User: The target is a cyclophilin-like domain-containing protein.

Target sequence: MTTREIKNGTKINMHFGSTVIPGILNDSEPARELISRLPFTIHASRYEFDVCGVMEKPLSFTDEDLIPGWKNGDIDFTTRGDYFTILFDNEENCYGEFVNLGVIDCEPSTMDSLNGSFDILIELA

Starting minibinder: SKEEERERRKREMRRLRAELEERKKRADPEEADKIDHLMFVFDMAIEGNNDEESDKVIRKTRELLRQ

The two are predicted to dock like this:
Amino acid sequence: MTTREIKNGTKINMHFGSTVIPGILNDSEPARELISRLPFTIHASRYEFDVCGVMEKPLSFTDEDLIPGWKNGDIDFTTRGDYFTILFDNEENCYGEFVNLGVIDCEPSTMDSLNGSFDILIELA
Amino acid sequence: SKEEERERRKREMRRLRAELEERKKRADPEEADKIDHLMFVFDMAIEGNNDEESDKVIRKTRELLRQ
């Protein structure tokens, strides 16, 4: 089981209540924009294969930033609904297009214990 | 043909999506969030031609609308 590899990324912590999920952001322009906003809190909910919430201030991106589908562990922004999303399951049936911002820095199965809704504090590690 | 069946499924998905938009107008905040996520999944599944995920979101939407 492998997550997307990132070299020289920016380490973050995402606080789901008392549970901290580490992540690594890449150096894309959308990811740099997100980094410039840290720390911030986003309201998000757990679904079948992702945790996502609407970003009130969407990220800027170009067609070069879009990738098809996801790998489990991806931290993505999506233009359809302006979602910040962590996709942790179902990569074998992946679909859609996403701006990849980074990856969680733990096993994607760690997300299995997160249920319901959260006000996620996201900050530099 | 597979292409014709896929197009028929897309039309049904768009119809269900419109029903979700109408239902959202009277949904409480928690249901509205679920409806928004379902519409997001519909849009992605339609664009990506993912038959399995399309069938799943159709089932979940019909279940929600029956409530």

All structures and outcomes here are computed by a structural model and remain unverified by experiment.

What does A45L do in the binder's second helix?

Model: It is a large predicted gain, and becomes the best design so far. The starting binder has no reliable placement, whereas L45 rests against target Y95. Leucine probably gives that ring a nonpolar partner where alanine is too short.

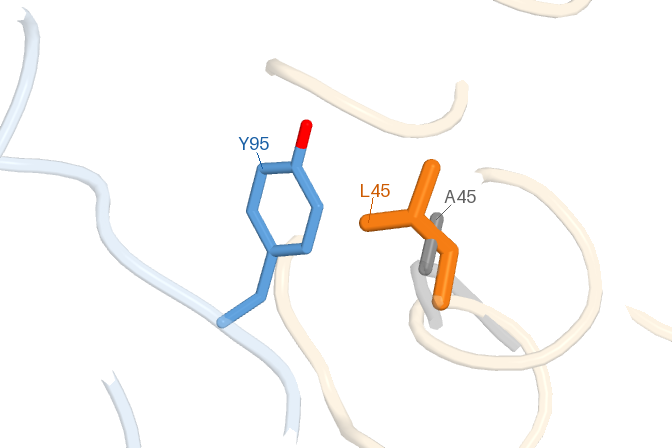
A45L beside target Y95, with the old side chain gray, the new one orange and target residues blue. The close-ups each come from a single predicted structure, whose polar contacts are dashed; the discussion ignores those that don't recur across predictions.

User: What about L45E with E53F, in the third helix?

Model: The calculation strongly disfavors this mutant. Both original residues touch target Y95, and E53 also hydrogen-bonds to target N90. With charge replacing leucine and a ring replacing the hydrogen-bonding group, the placement becomes uncertain. Either change could be responsible.

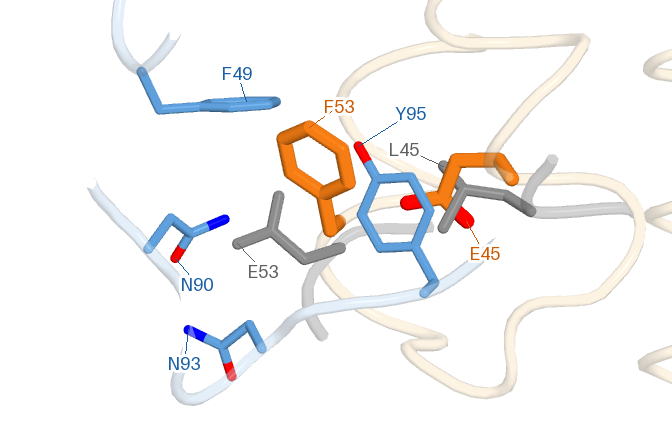
L45E and E53F with target F49, N90, N93 and Y95.

User: And D36I in the second helix, with N50I in the following loop?

Model: They are predicted to be harmful. Binder D36 trades a backbone hydrogen bond with target Y83 for nonpolar contact, while N50 trades its bond to the target N93 backbone for contact with Y95. The added packing apparently cannot replace the polar links.

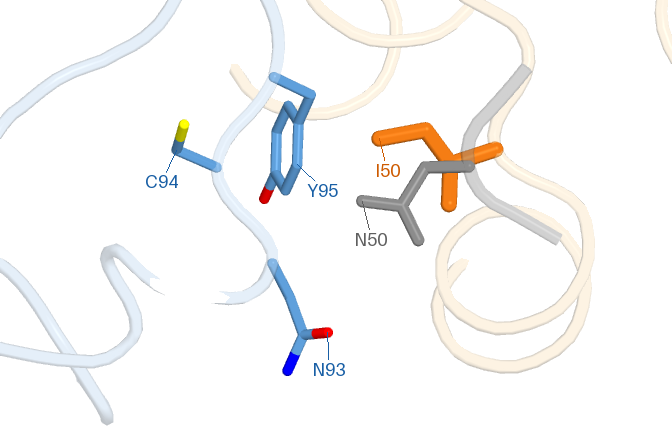
N50I with target N93, C94 and Y95.

User: How do H37E and N50S fare?

Model: They are a large predicted loss, leaving no dependable binding mode. H37, in the second helix, lies against target Y47 and C52 and hydrogen-bonds to D50. Glutamate might repel that aspartate, but the binder's loop hydrogen bond is also at stake.

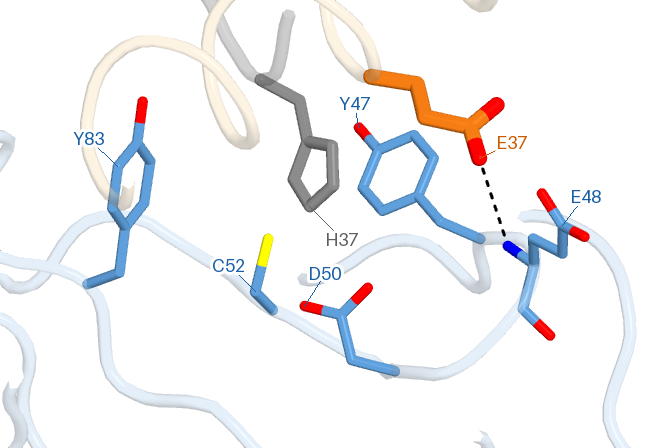
H37E with target Y47, D50 and C52.

User: What happens with V41F, in the same helix?

Model: It scores below the best design so far. Valine touches target Y95, and phenylalanine reaches F49 too, but binder K56 loses its salt bridge to target E48. The bulkier ring may displace its neighbors.

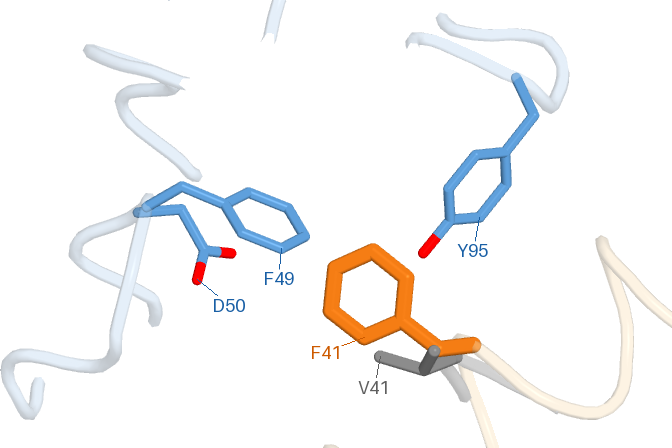
V41F with target F49, D50 and Y95.

User: And D33E in the second helix, with N50L?

Model: The pair is predicted to destabilize the complex. E33 swaps a backbone hydrogen bond with target Y47 for bonds to target H43 and S45. L50 meets target Y95 but loses the bond to N93. That echoes N50I, though neither change is isolated.

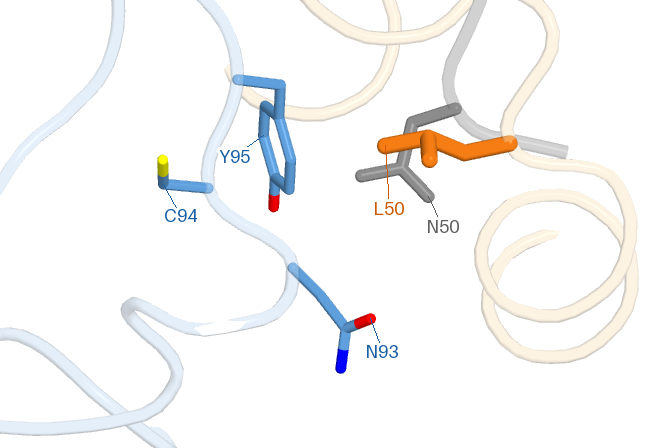
N50L with target N93, C94 and Y95.

User: What about D43Y and L45Q?

Model: This mutant scores far below the best design so far. Binder D43 lies against target R80 and L45 against Y95, but the mutant cannot be placed reliably. Losing either the acid beside arginine or the nonpolar leucine could matter.

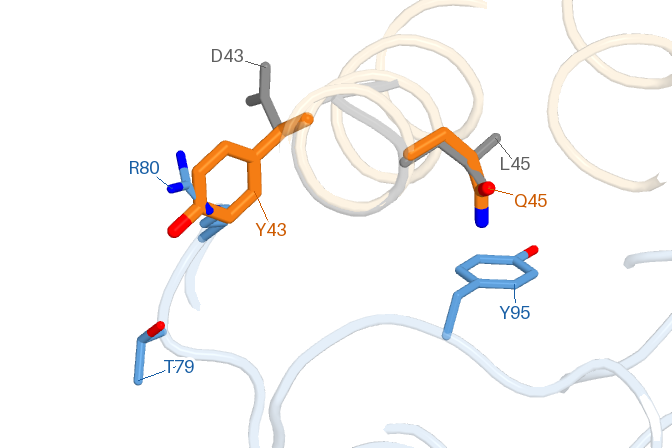
D43Y and L45Q overlaid on the earlier design's pose, with target T79, R80 and Y95.

User: How does D36N with L45A compare?

Model: It is a predicted loss. N36 only grazes target Y83, without the earlier backbone hydrogen bond, and A45 scarcely reaches target Y95. Given the effect of A45L, removing leucine is the likelier cause.

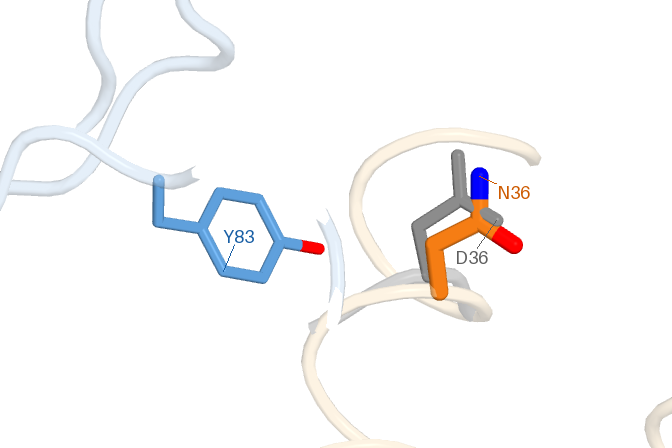
D36N beside target Y83.

User: And E52R with E53A, in the third helix?

Model: Together they are predicted to be very harmful, and the placement becomes unclear. Binder E52 only brushes target N93, whereas E53 engages target N90 and Y95. That points toward E53A, although the charge reversal may contribute.

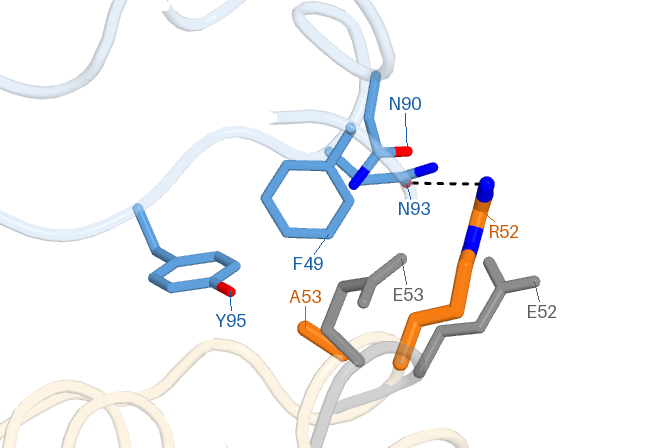
E52R and E53A with target F49, N90, N93 and Y95.

User: What does D36N do alongside F40Y?

Model: The calculation favors this pair, and both changes carry forward. Like phenylalanine, Y40 in the second helix nestles against target T78, R80 and Y83, now offering a hydroxyl to these polar surroundings. N36 hardly touches Y83, and binder E47 loses its salt bridge to R80, so the contacts leave the gain unexplained.

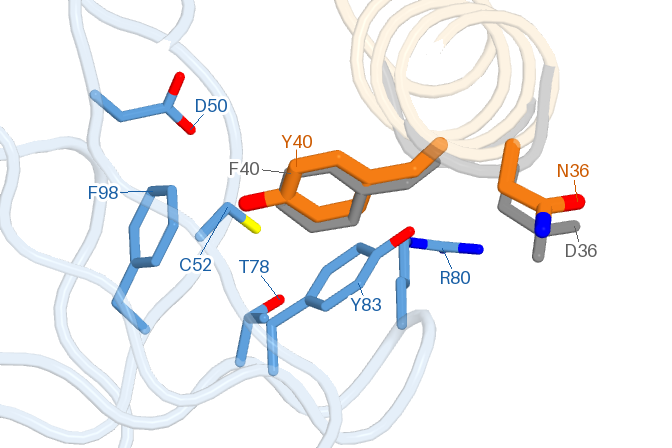
F40Y and D36N with target T78, R80 and Y83.

User: What about N50S alone?

Model: It is predicted to destabilize the complex greatly. The hydrogen bond to the target N93 backbone disappears, and serine finds no lasting partner. New links from binder Y40 to target D50 and binder E47 to target R80 do not compensate. Asparagine's reach and amide both seem important.

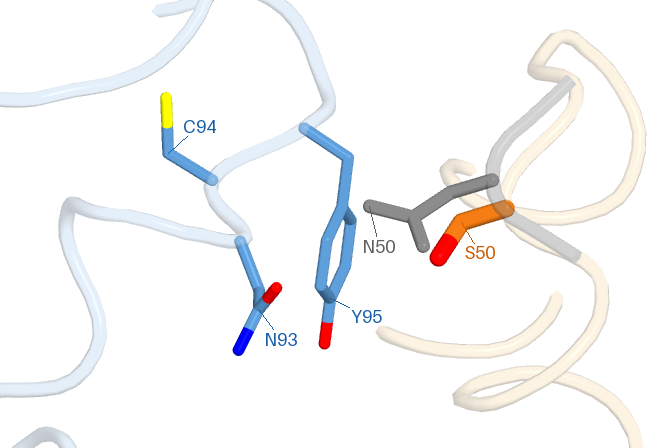
N50S with target N93, C94 and Y95.

User: And D33E with K56R?

Model: They are predicted to be helpful, giving a new best design so far. The longer E33 again hydrogen-bonds to target H43 and S45. In the third helix, K56 now only skims target E48 and N90, whereas R56 forms a salt bridge with E48 and leans on F49. Either change could supply the gain.

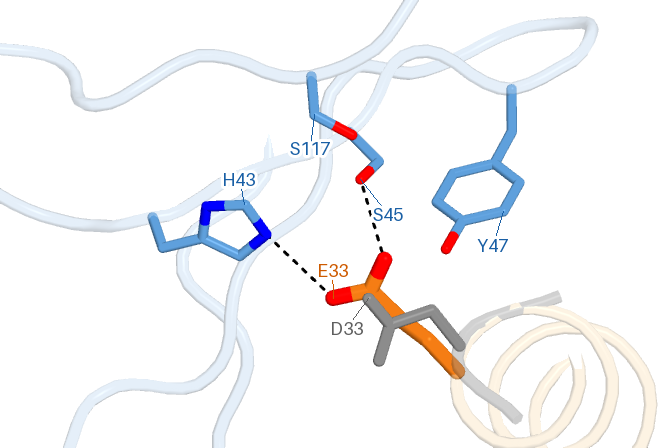
D33E with target H43, S45 and Y47.

User: How does L45S fare?

Model: It is a large predicted loss. Serine hardly reaches target Y95, and binder N50, E53 and R56 lose links to target C94, N90 and F49, respectively. Leucine appears to steady this whole region.

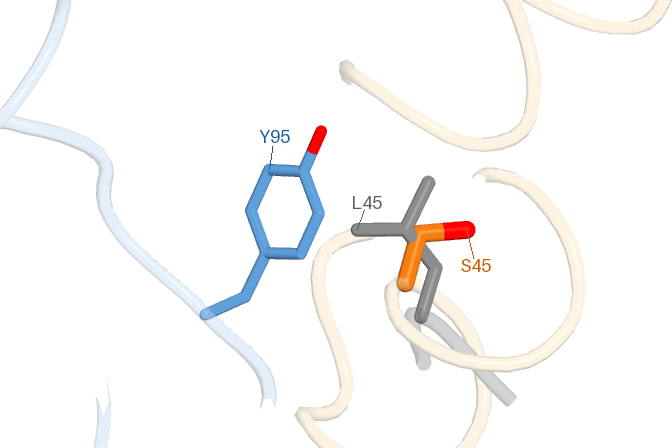
L45S beside target Y95.

User: What about F42L, in the second helix?

Model: It scores above the best design so far and is kept. Neither residue consistently touches the target, so the contacts offer no explanation. Leucine might suit the binder's own helical fold.

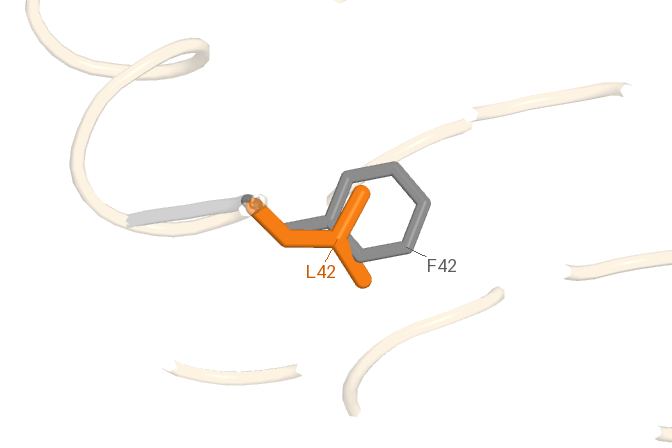
F42L, with no target residue close enough to be drawn.

User: And E53D?

Model: The calculation disfavors it. Aspartate keeps the hydrogen bond to target N90 and contact with Y95, but no longer touches N93. Binder N50 also loses its bond to target C94, and R56 leaves target F49. The shorter acid probably shifts the surrounding fit.

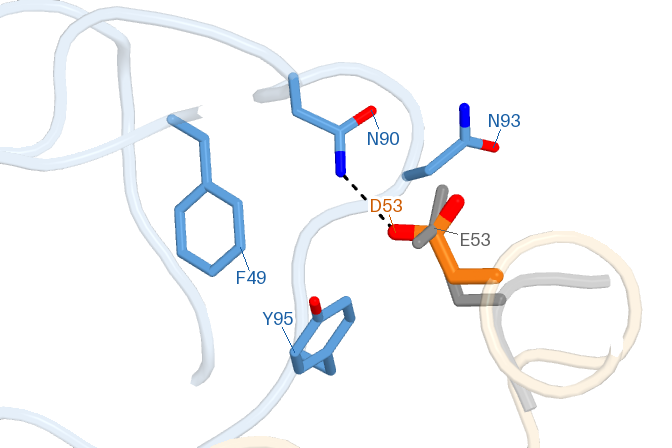
E53D with target F49, N90, N93 and Y95.

User: What if E53D is paired with L45R?

Model: That is predicted to be very harmful, with no trustworthy placement remaining. Since E53D alone costs less, replacing the leucine against target Y95 with a charged residue likely adds to the damage.

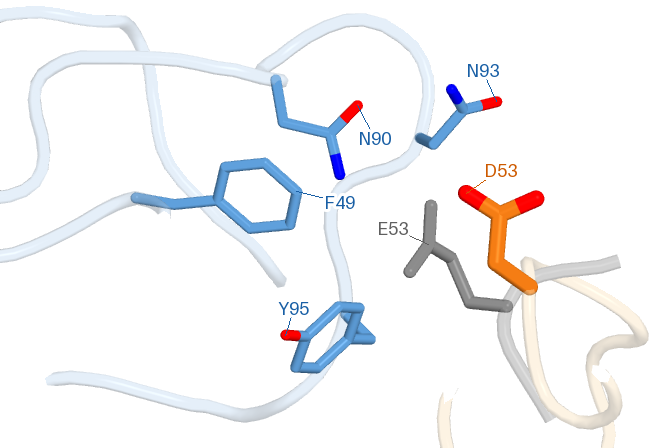
E53D overlaid on the earlier design's pose, with target F49, N90, N93 and Y95.

User: What does H37Y do?

Model: It is a predicted loss. Tyrosine retains histidine's contacts with target Y47 and C52 and its hydrogen bond to D50, while pressing closer to that aspartate. No lost contact explains the result, though the larger ring may crowd the site.

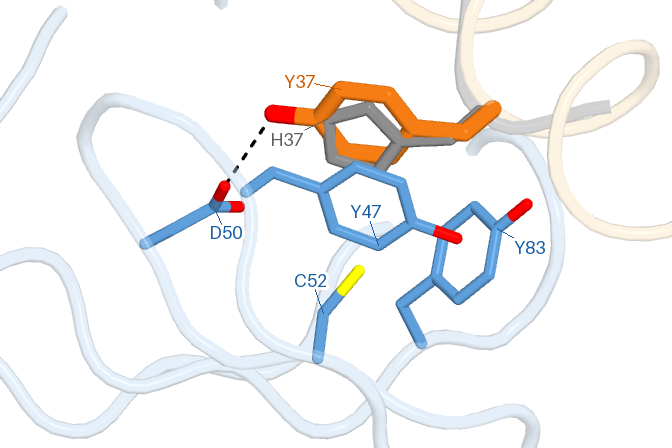
H37Y with target Y47, D50 and C52.

User: And E47D in the second helix, with K60M in the third?

Model: The pair is predicted to be harmless, with no gain, and is not kept. D47 forms a salt bridge with target R80, which glutamate only grazes, while M60 gives up lysine's bridge to target E48. The effects may cancel.

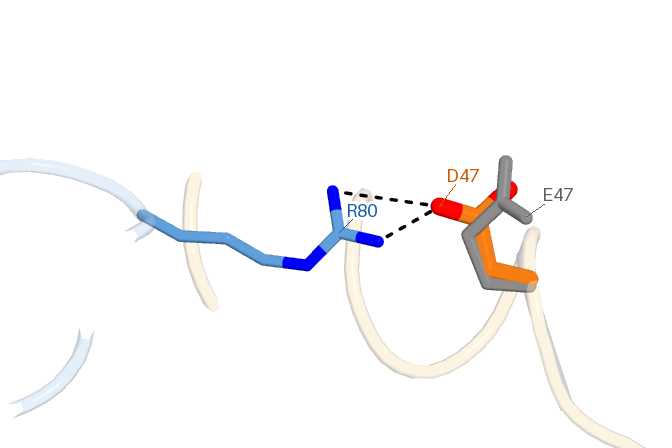
E47D beside target R80.

User: How about K34F, in the second helix?

Model: It scores about level with the best design so far, so lysine stays. Phenylalanine settles against target Y47, which lysine only brushes, but the extra contact brings no predicted benefit.

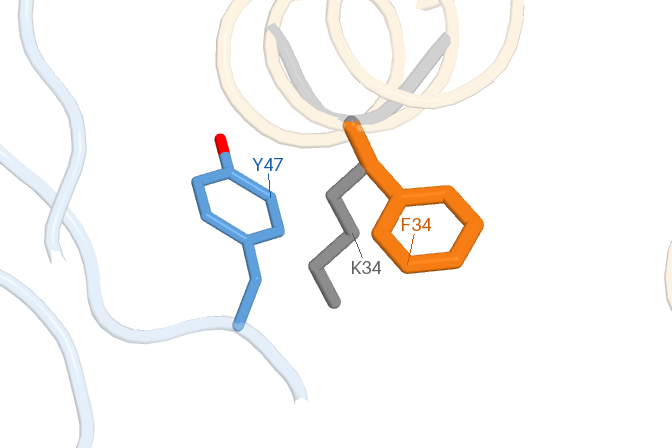
K34F beside target Y47.

User: Which design is best overall?

Model: The one carrying D33E, D36N, F40Y, F42L, A45L and K56R. It scores far above the start and has a confidently predicted interface.

Final sequence: SKEEERERRKREMRRLRAELEERKKRADPEEAEKINHLMYVLDMLIEGNNDEESDRVIRKTRELLRQ

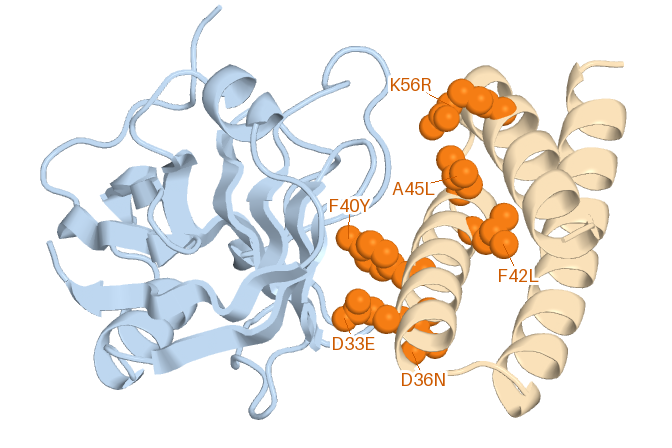
The final complex, with the target pale blue, the binder pale orange and side chains that differ from the start as orange spheres.

User: What does this target want from a binder?

Model: The predictions favor nonpolar cover for target Y95, supplied by binder V41, M44 and especially L45, with M44 also reaching target G96 and F98. Beside that patch, they favor polar groups of the right length: binder N50 for the target backbone at N93 and C94, and binder E53 for target N90.

Farther along, binder H37 fits target Y47, D50 and C52, while an aromatic Y40 meets target T78, R80 and Y83, with binder D43 also against R80. The best design adds binder E33 for target H43 and S45, and positive R56 and K60 for target E48, though their individual contributions are unresolved.

The predictions argue against small, polar or charged residues at binder position 45, shorter side chains at 50 and 53, and larger rings at 37 and 41. Nonpolar replacements at 50 also look unpromising, although they appear only in paired changes.